# Nanobody replacements against a rhodanese-like domain

The nanobody covered a surface formed by the target's N-terminal segment, a nearby β-strand and a helix bearing glutamates, a mix of hydrophobic side chains, charges and accessible backbone. The target was a rhodanese-like domain-containing protein from a Pseudobdellovibrionaceae bacterium. Every structure and binding effect here was computed, not measured.

Target sequence: MTSDFSLREIGGFQFENLIRNRIPFLLFNLGADTKGLFPSYHQGHLERQTIQGSQDEAVIKIREAAAPAEQAIVLLSQDGRSCELVATQLEEAGYTNVYWVKGGMNSLRQEITGG

Starting nanobody: QVQLVESGGGLVQAGGSLRLSCAASGSTSSNGVMGWYRQAPGKERELVAAINKILVAKYADSVKGRFTISRDNAKNTVYLQMNSLKPEDTAVYYCNFRPLITRYGTRTVYNYWGKGTPVTVSS

The predicted pose of the binder on its target:
């Protein structure tokens, strides 16, 4: 068996902690509906850290935002699919600090709201 | 090429506390997990705690609630706060760094170890 502590895929509570503790990151949103995820104070912070785009726009838009190579980037999709592929594309483009939300917004919203 | 230097080990009475530090130097700018493993005499090396660059952490069940891993990315340093120590925590503690390199669609995880720092918990 390979190692069981891969920490590139993060859960909903871990994502919430990034927001609440103001850990610096950019969210690249692959079309997920993020409205009403957090109370207004935290929701505004999330929105300011978010770039919207499709799978094929991720590298271009993150470069256009002038993100440094070590910028923490978290990928979010509605269902968690395609995030690992986009992470690979970003890593090959030189971004060294890329993560994604396990199960996407569907899982994240369920976990944060308690179901 | 990465070098890992541990410090903070030693002898402590049961119920006591220690704080381990590990400073990484060299090619440390990659997306990598840092952590601590331990090995007691006659036992296999086991994970204690690990943490990534966005401070998401994982712990072995045997240390949850007693040990806290933290990381200072600016200093490339990982810490292990060990509270409520027990004789069964006696081991050599090893710093670990697992950087990720992605090339040609392939992810490769490398694996660097420190020399270890002994911790002895007396009853």
């Amino acid at each position: 068996m390979t190692s069981d502590f891969s920490l590139r895929e993060i859960g909903g509570f871990q994502f919430e902690n990034l927001i609440r503790n103001r850990i610096p990151f950019l969210l690249f949103n692959l079309g997920a509906d993020t409205k009403g995820l957090f109370p207004s104070y935290h929701q505004g912070h999330l929105e300011r850290q978010t770039i919207q785009g499709s799978q094929d726009e991720a590298v271009i838009k993150i470069r256009e935002a002038a993100a440094p190579a070590e910028q923490a980037i978290v990928l979010l999709s509605q269902d968690g699919r395609s995030c690992e592929l986009v992470a690979t594309q970003l890593e090959e483009a030189g971004y060294t600090n890329v993560y994604w939300v396990k199960g996407g917004m569907n899982s994240l919203r369920q976990e944060i709201t308690g179901g | 090429q990465v070098q890992l230097v541990e410090s903070g080990g030693g002898l402590v009475q049961a119920g006591g506390s220690l704080r381990l530090s590990c400073a990484a130097s060299g090619s440390t700018s990659s997306n990598g997990v840092m952590g601590w493993y331990r090995q007691a005499p006659g036992k296999e090396r086991e994970l204690v705690a690990a943490i990534n660059k966005i401070l998401v952490a994982k712990y072995a069940d045997s240390v949850k609630g007693r040990f806290t891993i933290s990381r200072d990315n600016a200093k490339n340093t990982v810490y292990l706060q060990m509270n409520s120590l027990k004789p069964e925590d006696t081991a050599v503690y090893y710093c670990n760094f697992r950087p990720l390199i992605t090339r040609y669609g392939t992810r490769t995880v490398y694996n660097y170890w420190g020399k270890g720092t002994p911790v002895t918990v007396s009853s």

Numbering runs sequentially along each chain, without an antibody scheme. In the starting model, CDR1 and CDR2 lay against target Leu7 and Tyr99, framework residues covered target Phe5, and CDR3 reached target Arg8, Glu91 and Glu92. Each design made replacements in the running best, initially the starting nanobody.

## Arg98→Tyr

Arg98→Tyr in CDR3 was predicted to weaken binding and was dropped. The arginine had rested against target Phe5. An aromatic partner might seem suitable there, but the tyrosine design could not be placed reliably, leaving the cause unclear.

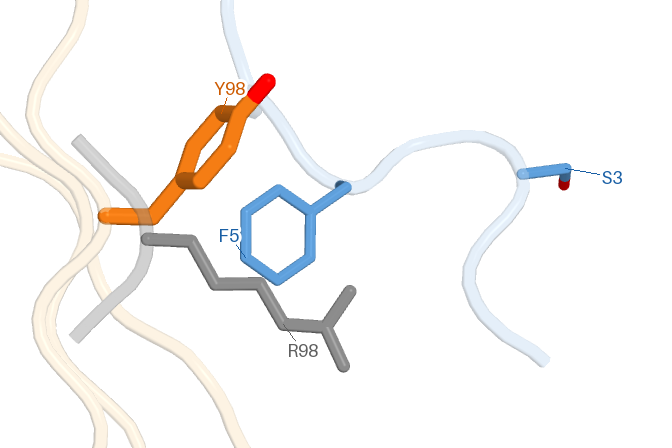
Arg98→Tyr near target Ser3 and Phe5, with the old side chain gray, the new one orange and target residues blue. The close-ups each come from a single predicted structure, whose polar contacts are dashed; the discussion ignores those that don't recur across predictions.

## Leu100→Trp

With Leu100→Trp in CDR3, predicted binding strengthened, giving a new running best. Tryptophan kept leucine's contact with target Arg8 and added a hydrogen bond to target Glu91. Its flat ring and NH donor probably suited this charged pair. Binder Arg107 also met target Arg8, while losing its bonds to target Glu84 (a salt bridge) and Thr88.

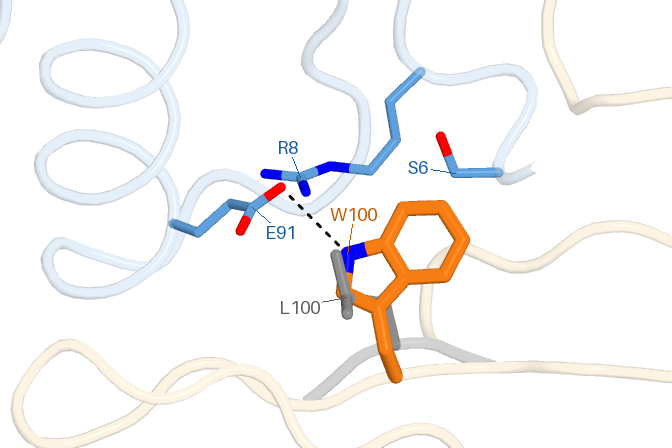
Leu100→Trp with target Ser6, Arg8 and Glu91.

## Ser30→Gly + Lys53→Arg

Together, Ser30→Gly + Lys53→Arg left predicted binding about the same, and neither was kept. Position 30 in CDR1 had no stable target contact either way. In CDR2, arginine stayed against target Asn97 but lacked lysine's backbone hydrogen bond to target Tyr99.

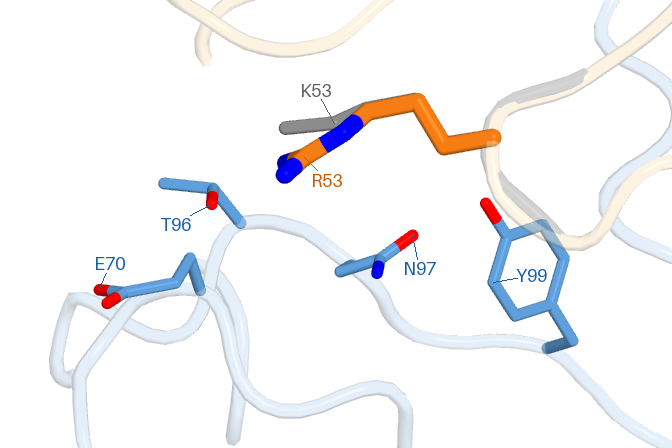
Lys53→Arg with target Glu70, Thr96, Asn97 and Tyr99.

## Asn31→Arg + Val56→Ile

Asn31→Arg + Val56→Ile weakened modelled binding, so the running best stood. The hydrogen bond from CDR1 position 31 moved from the backbone of target Thr96 to that of Tyr95, and binder Trp100 lost its bond to target Glu91. In CDR2, isoleucine touched target Ile10 and Gln14 as valine had. Neither replacement's effect was isolated.

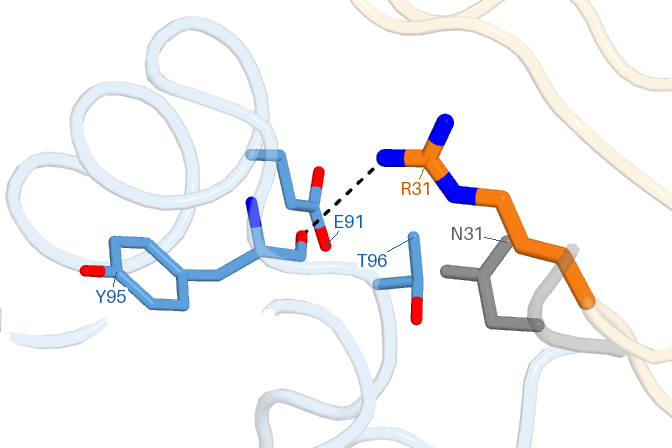
Asn31→Arg with target Glu91, Tyr95 and Thr96.

## Trp100→Arg

Trp100→Arg was predicted to weaken binding greatly and was discarded. No dependable binding geometry emerged. Tryptophan had engaged target Arg8 and Glu91, and although arginine could pair with the glutamate, it may have been repelled by Arg8.

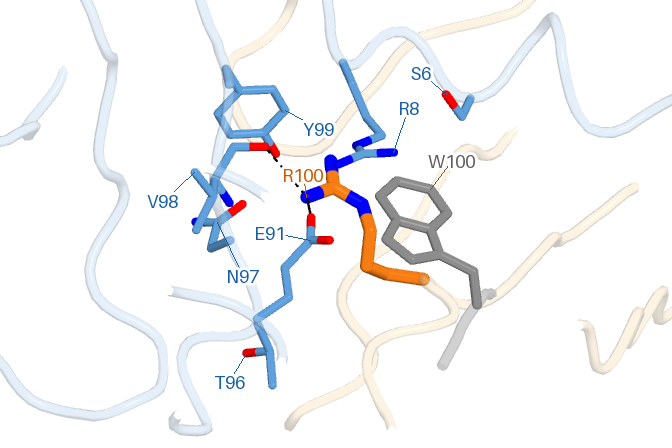
Trp100→Arg with target residues including Ser6, Arg8 and Glu91.

## Val33→Leu + Val56→Ile

The pair Val33→Leu + Val56→Ile strengthened predicted binding and became the running best. In CDR1, Leu33 reached target Phe5 as well as Ser6 and Leu7, while Ile56 added target Leu18 to Ile10 and Gln14. Nearby, binder Lys53 gained a hydrogen bond to target Thr96, and binder Ile54 gained contact with target Ala72 and a backbone hydrogen bond to target Tyr99. Slightly larger hydrophobic side chains plausibly filled the interface better, though the credit belonged to the pair.

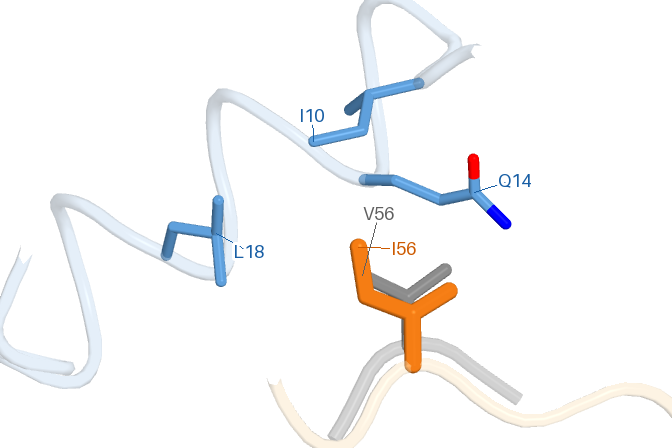
Val56→Ile with target Ile10, Gln14 and Leu18.

## Leu33→Lys + Arg98→Ser

Computed binding weakened with Leu33→Lys + Arg98→Ser, which was not retained. Lys33 kept target Phe5 but lost Ser6 and Leu7. Arg98 had formed a salt bridge with target Asp4 in the running best, whereas serine found no lasting partner. Either loss could have mattered.

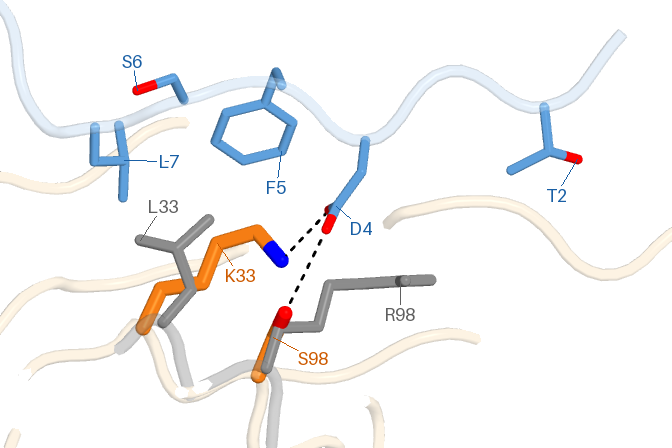
Leu33→Lys + Arg98→Ser with target Asp4, Phe5, Ser6 and Leu7.

## Trp100→Arg alongside Leu33 and Ile56

Repeated on the updated running best, Trp100→Arg again weakened predicted binding sharply and was rejected. It removed a ring that by then touched target Ser6 as well as Arg8 and Glu91, and the nanobody's placement was again uncertain.

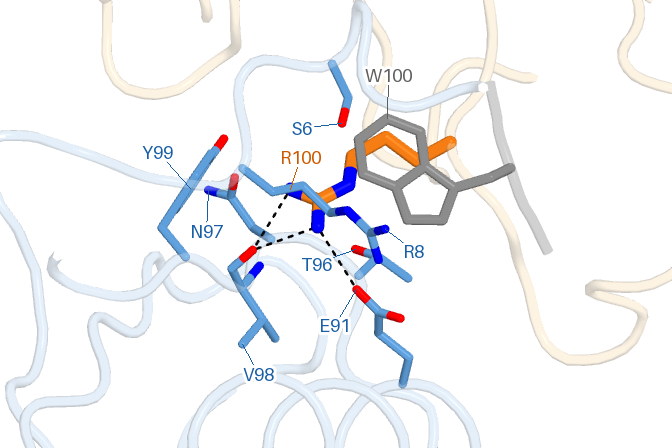
Trp100→Arg with target Ser6, Arg8, Glu91 and Thr96 through Tyr99.

## Ser30→Gly

On its own, Ser30→Gly was predicted to weaken binding, so serine stayed. Both residues only grazed target Thr96. Binder Lys53 lost its hydrogen bond to that threonine, while binder Tyr37 gained contact with target Phe5. Glycine may have loosened CDR1, although the earlier neutral pair suggested that any cost depended on context.

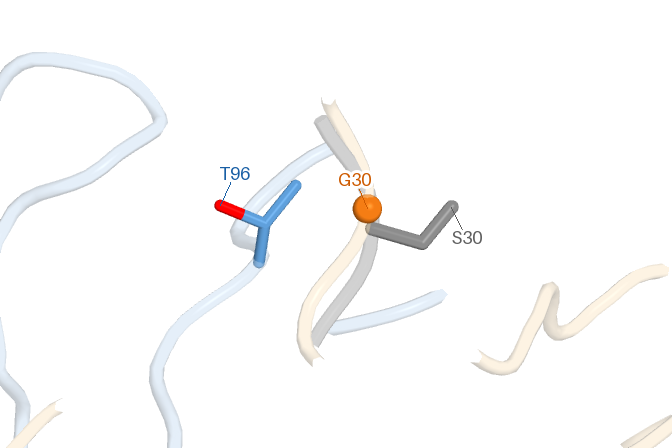
Ser30→Gly beside target Thr96.

## Lys53→Pro + Gly105→Ser

Lys53→Pro + Gly105→Ser greatly weakened modelled binding and was set aside. The nanobody shifted on the target. Proline, which restricts the backbone and lacks an amide hydrogen, lost lysine's hydrogen bonds to target Thr96 and Tyr99, and neighbouring Ile54 lost its bond to that tyrosine too. In CDR3, serine lost glycine's backbone bond to target Glu92. Either replacement might have distorted its loop.

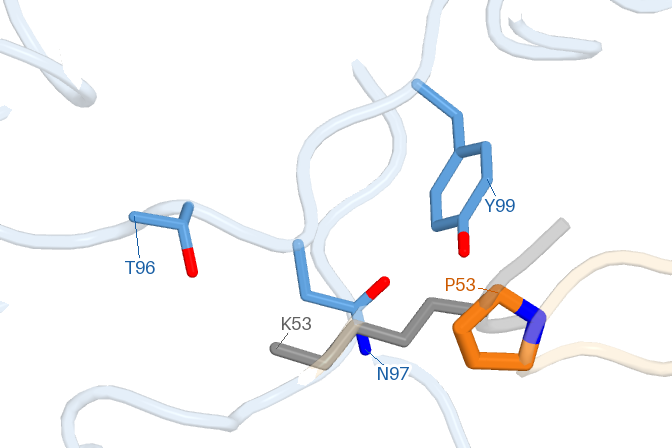
Lys53→Pro with target Thr96, Asn97 and Tyr99.

## Thr102→Ser + Arg107→Asp

Much weaker binding was predicted for Thr102→Ser + Arg107→Asp in CDR3, and both were dropped. Thr102 had touched target Thr88 and hydrogen-bonded to target Glu91. Arg107 had lain against target Arg8 despite their like charges, so an acid might have looked helpful. With no trustworthy model of the new complex, the loss went unexplained.

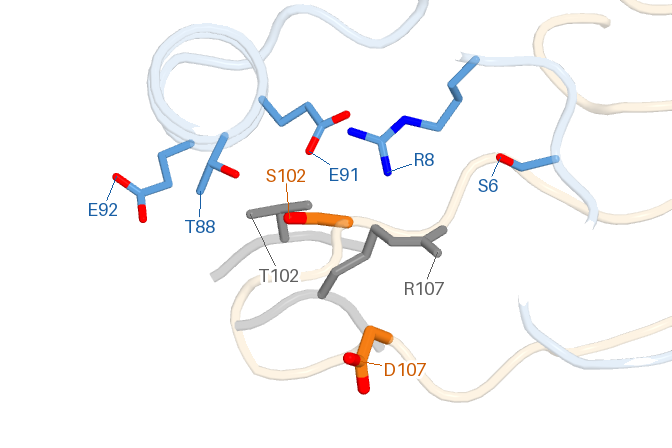
Thr102→Ser + Arg107→Asp with target Arg8, Thr88, Glu91 and Glu92.

## Tyr104→Arg

Tyr104→Arg in CDR3 weakened predicted binding and was not adopted. Both residues hydrogen-bonded to target Glu92 through their backbone, and arginine gained no salt bridge. The contacts did not explain the decline.

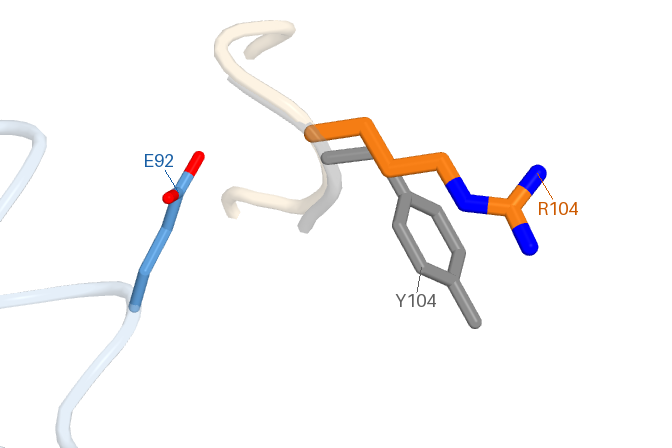
Tyr104→Arg beside target Glu92.

## Ala50→Leu

For Ala50→Leu in CDR2, computed binding was far weaker, so alanine remained. Either side chain touched target Phe5, but with leucine, binder Trp100 lost target Ser6 and binder Thr102 lost target Thr88. The extra bulk may have kept CDR3 from seating closely.

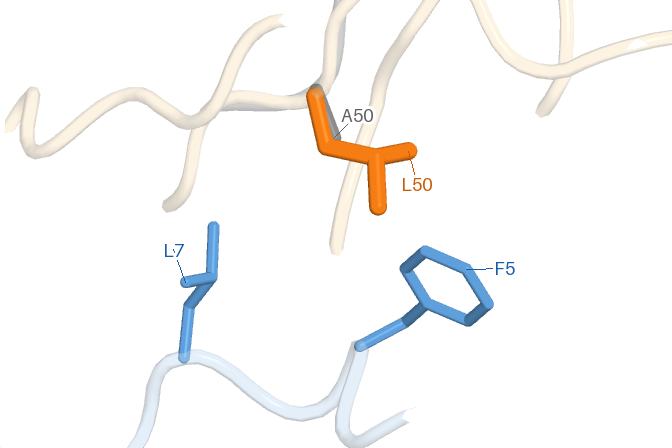
Ala50→Leu with target Phe5 and Leu7.

## Asn52→Ser

Asn52→Ser in CDR2 was predicted to strengthen binding and became the running best. Asparagine had touched target Leu7 and Tyr99 and hydrogen-bonded to the Leu7 backbone. Serine kept only the tyrosine contact, so the contacts alone did not account for the gain. Perhaps the smaller residue eased crowding or cost less to bury.

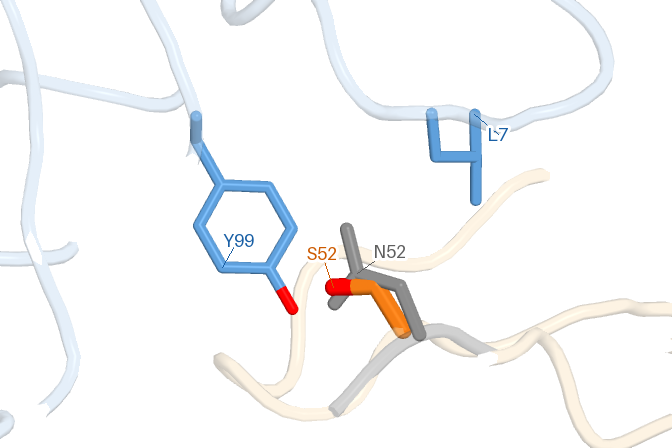
Asn52→Ser with target Leu7 and Tyr99.

## Lys53→Arg

Made singly, Lys53→Arg weakened modelled binding, and lysine was retained. Arginine preserved the contact with target Asn97 and the backbone bond to target Tyr99, but lost the hydrogen bond to target Thr96. Lysine had not yet formed that bond when Ser30→Gly + Lys53→Arg came out neutral, which might explain the difference.

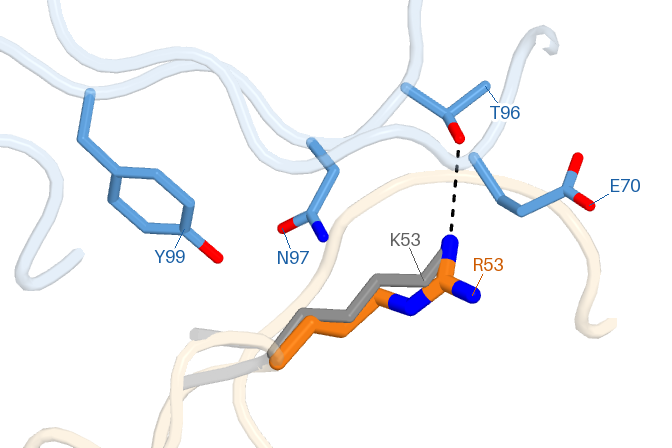
Lys53→Arg near target Glu70, Thr96, Asn97 and Tyr99.

## Lys53→Arg + Tyr104→Arg

Combining Lys53→Arg + Tyr104→Arg weakened predicted binding greatly, leaving the running best unchanged. Arg53 lay against target Glu70 and Asn97 without lysine's bonds to target Thr96 and Tyr99, and binder Asn31 also lost its bond to that tyrosine. Position 104 only brushed target Glu92 before and after. The separate penalties appeared to accumulate.

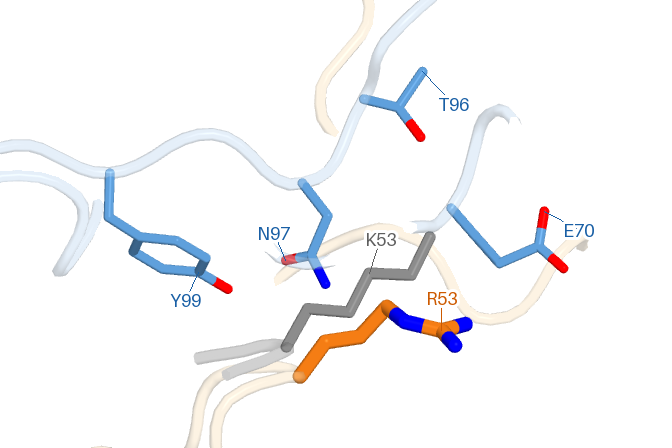
Lys53→Arg among target Glu70, Thr96, Asn97 and Tyr99.

## Asn31→Gly

Asn31→Gly was predicted to weaken binding severely and was discarded. Asparagine had sat against target Thr96, bonding to its backbone through both main chain and side chain, and had also bonded to target Tyr99. The glycine design had no reliable placement, consistent with the loss of a polar anchor.

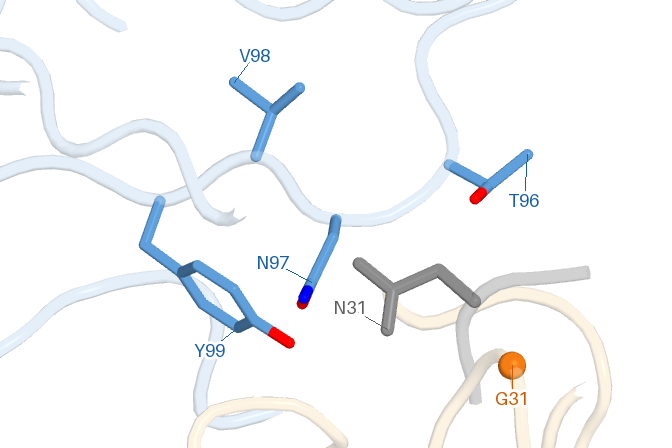
Asn31→Gly laid onto the earlier design's pose, with target Thr96, Asn97, Val98 and Tyr99.

## Lys58→Glu

With Lys58→Glu in CDR2, computed binding weakened steeply, so lysine stayed. Contact moved from target Leu7 to Phe5, binder Leu33 and Trp100 both lost target Ser6, and binder Thr102 lost target Glu92. Lysine had paired with target Asp4 in the starting model, so repulsion from that acid was one possible cause.

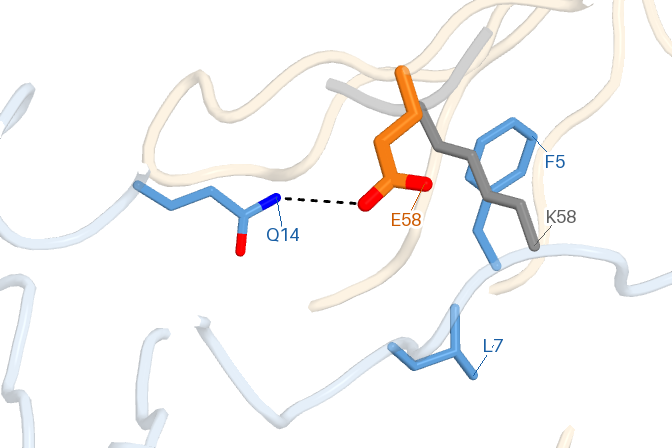
Lys58→Glu with target Phe5, Leu7 and Gln14.

## Val33→Leu + Asn52→Ser + Val56→Ile + Leu100→Trp

The overall best design carried these four replacements. It was predicted to bind far more strongly than the start, and its interface was modelled with confidence.

Final nanobody: QVQLVESGGGLVQAGGSLRLSCAASGSTSSNGLMGWYRQAPGKERELVAAISKILIAKYADSVKGRFTISRDNAKNTVYLQMNSLKPEDTAVYYCNFRPWITRYGTRTVYNYWGKGTPVTVSS

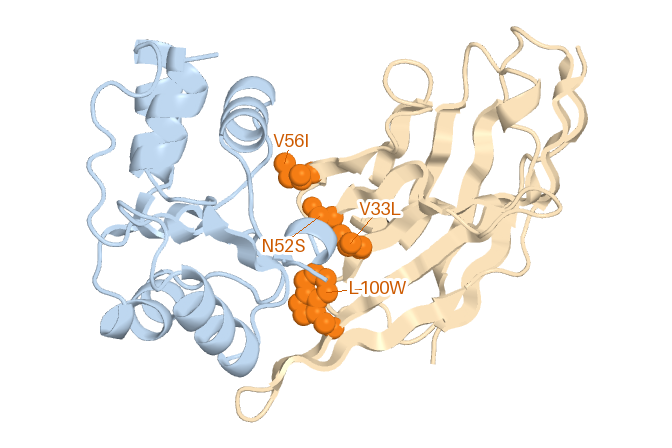
The final complex, with the target pale blue, the binder pale orange and the replaced side chains as orange spheres.

## What this target wants from a binder

The predictions favored tryptophan at binder position 100, lying against target Arg8 and donating a hydrogen bond to target Glu91. They also favored leucine at 33 together with isoleucine at 56, covering target Phe5, Leu7 and Ile10. Small residues suited the positions between them, with alanine preferred at 50 and serine at 52.

Around target Thr96 and Tyr99, the models favored hydrogen bonds from binder Asn31, Lys53 and the Ile54 backbone. Binder Thr102 and Gly105 bonded to target Glu91 and Glu92, although neither was replaced alone.

The predictions argued most strongly against arginine at binder position 100, leucine at 50, glycine at 31 and glutamate at 58, and also against tyrosine at 98 and glycine alone at 30. Despite the target's nearby acids, no design that introduced arginine, whether at 31, 53, 100 or 104, was predicted to strengthen binding.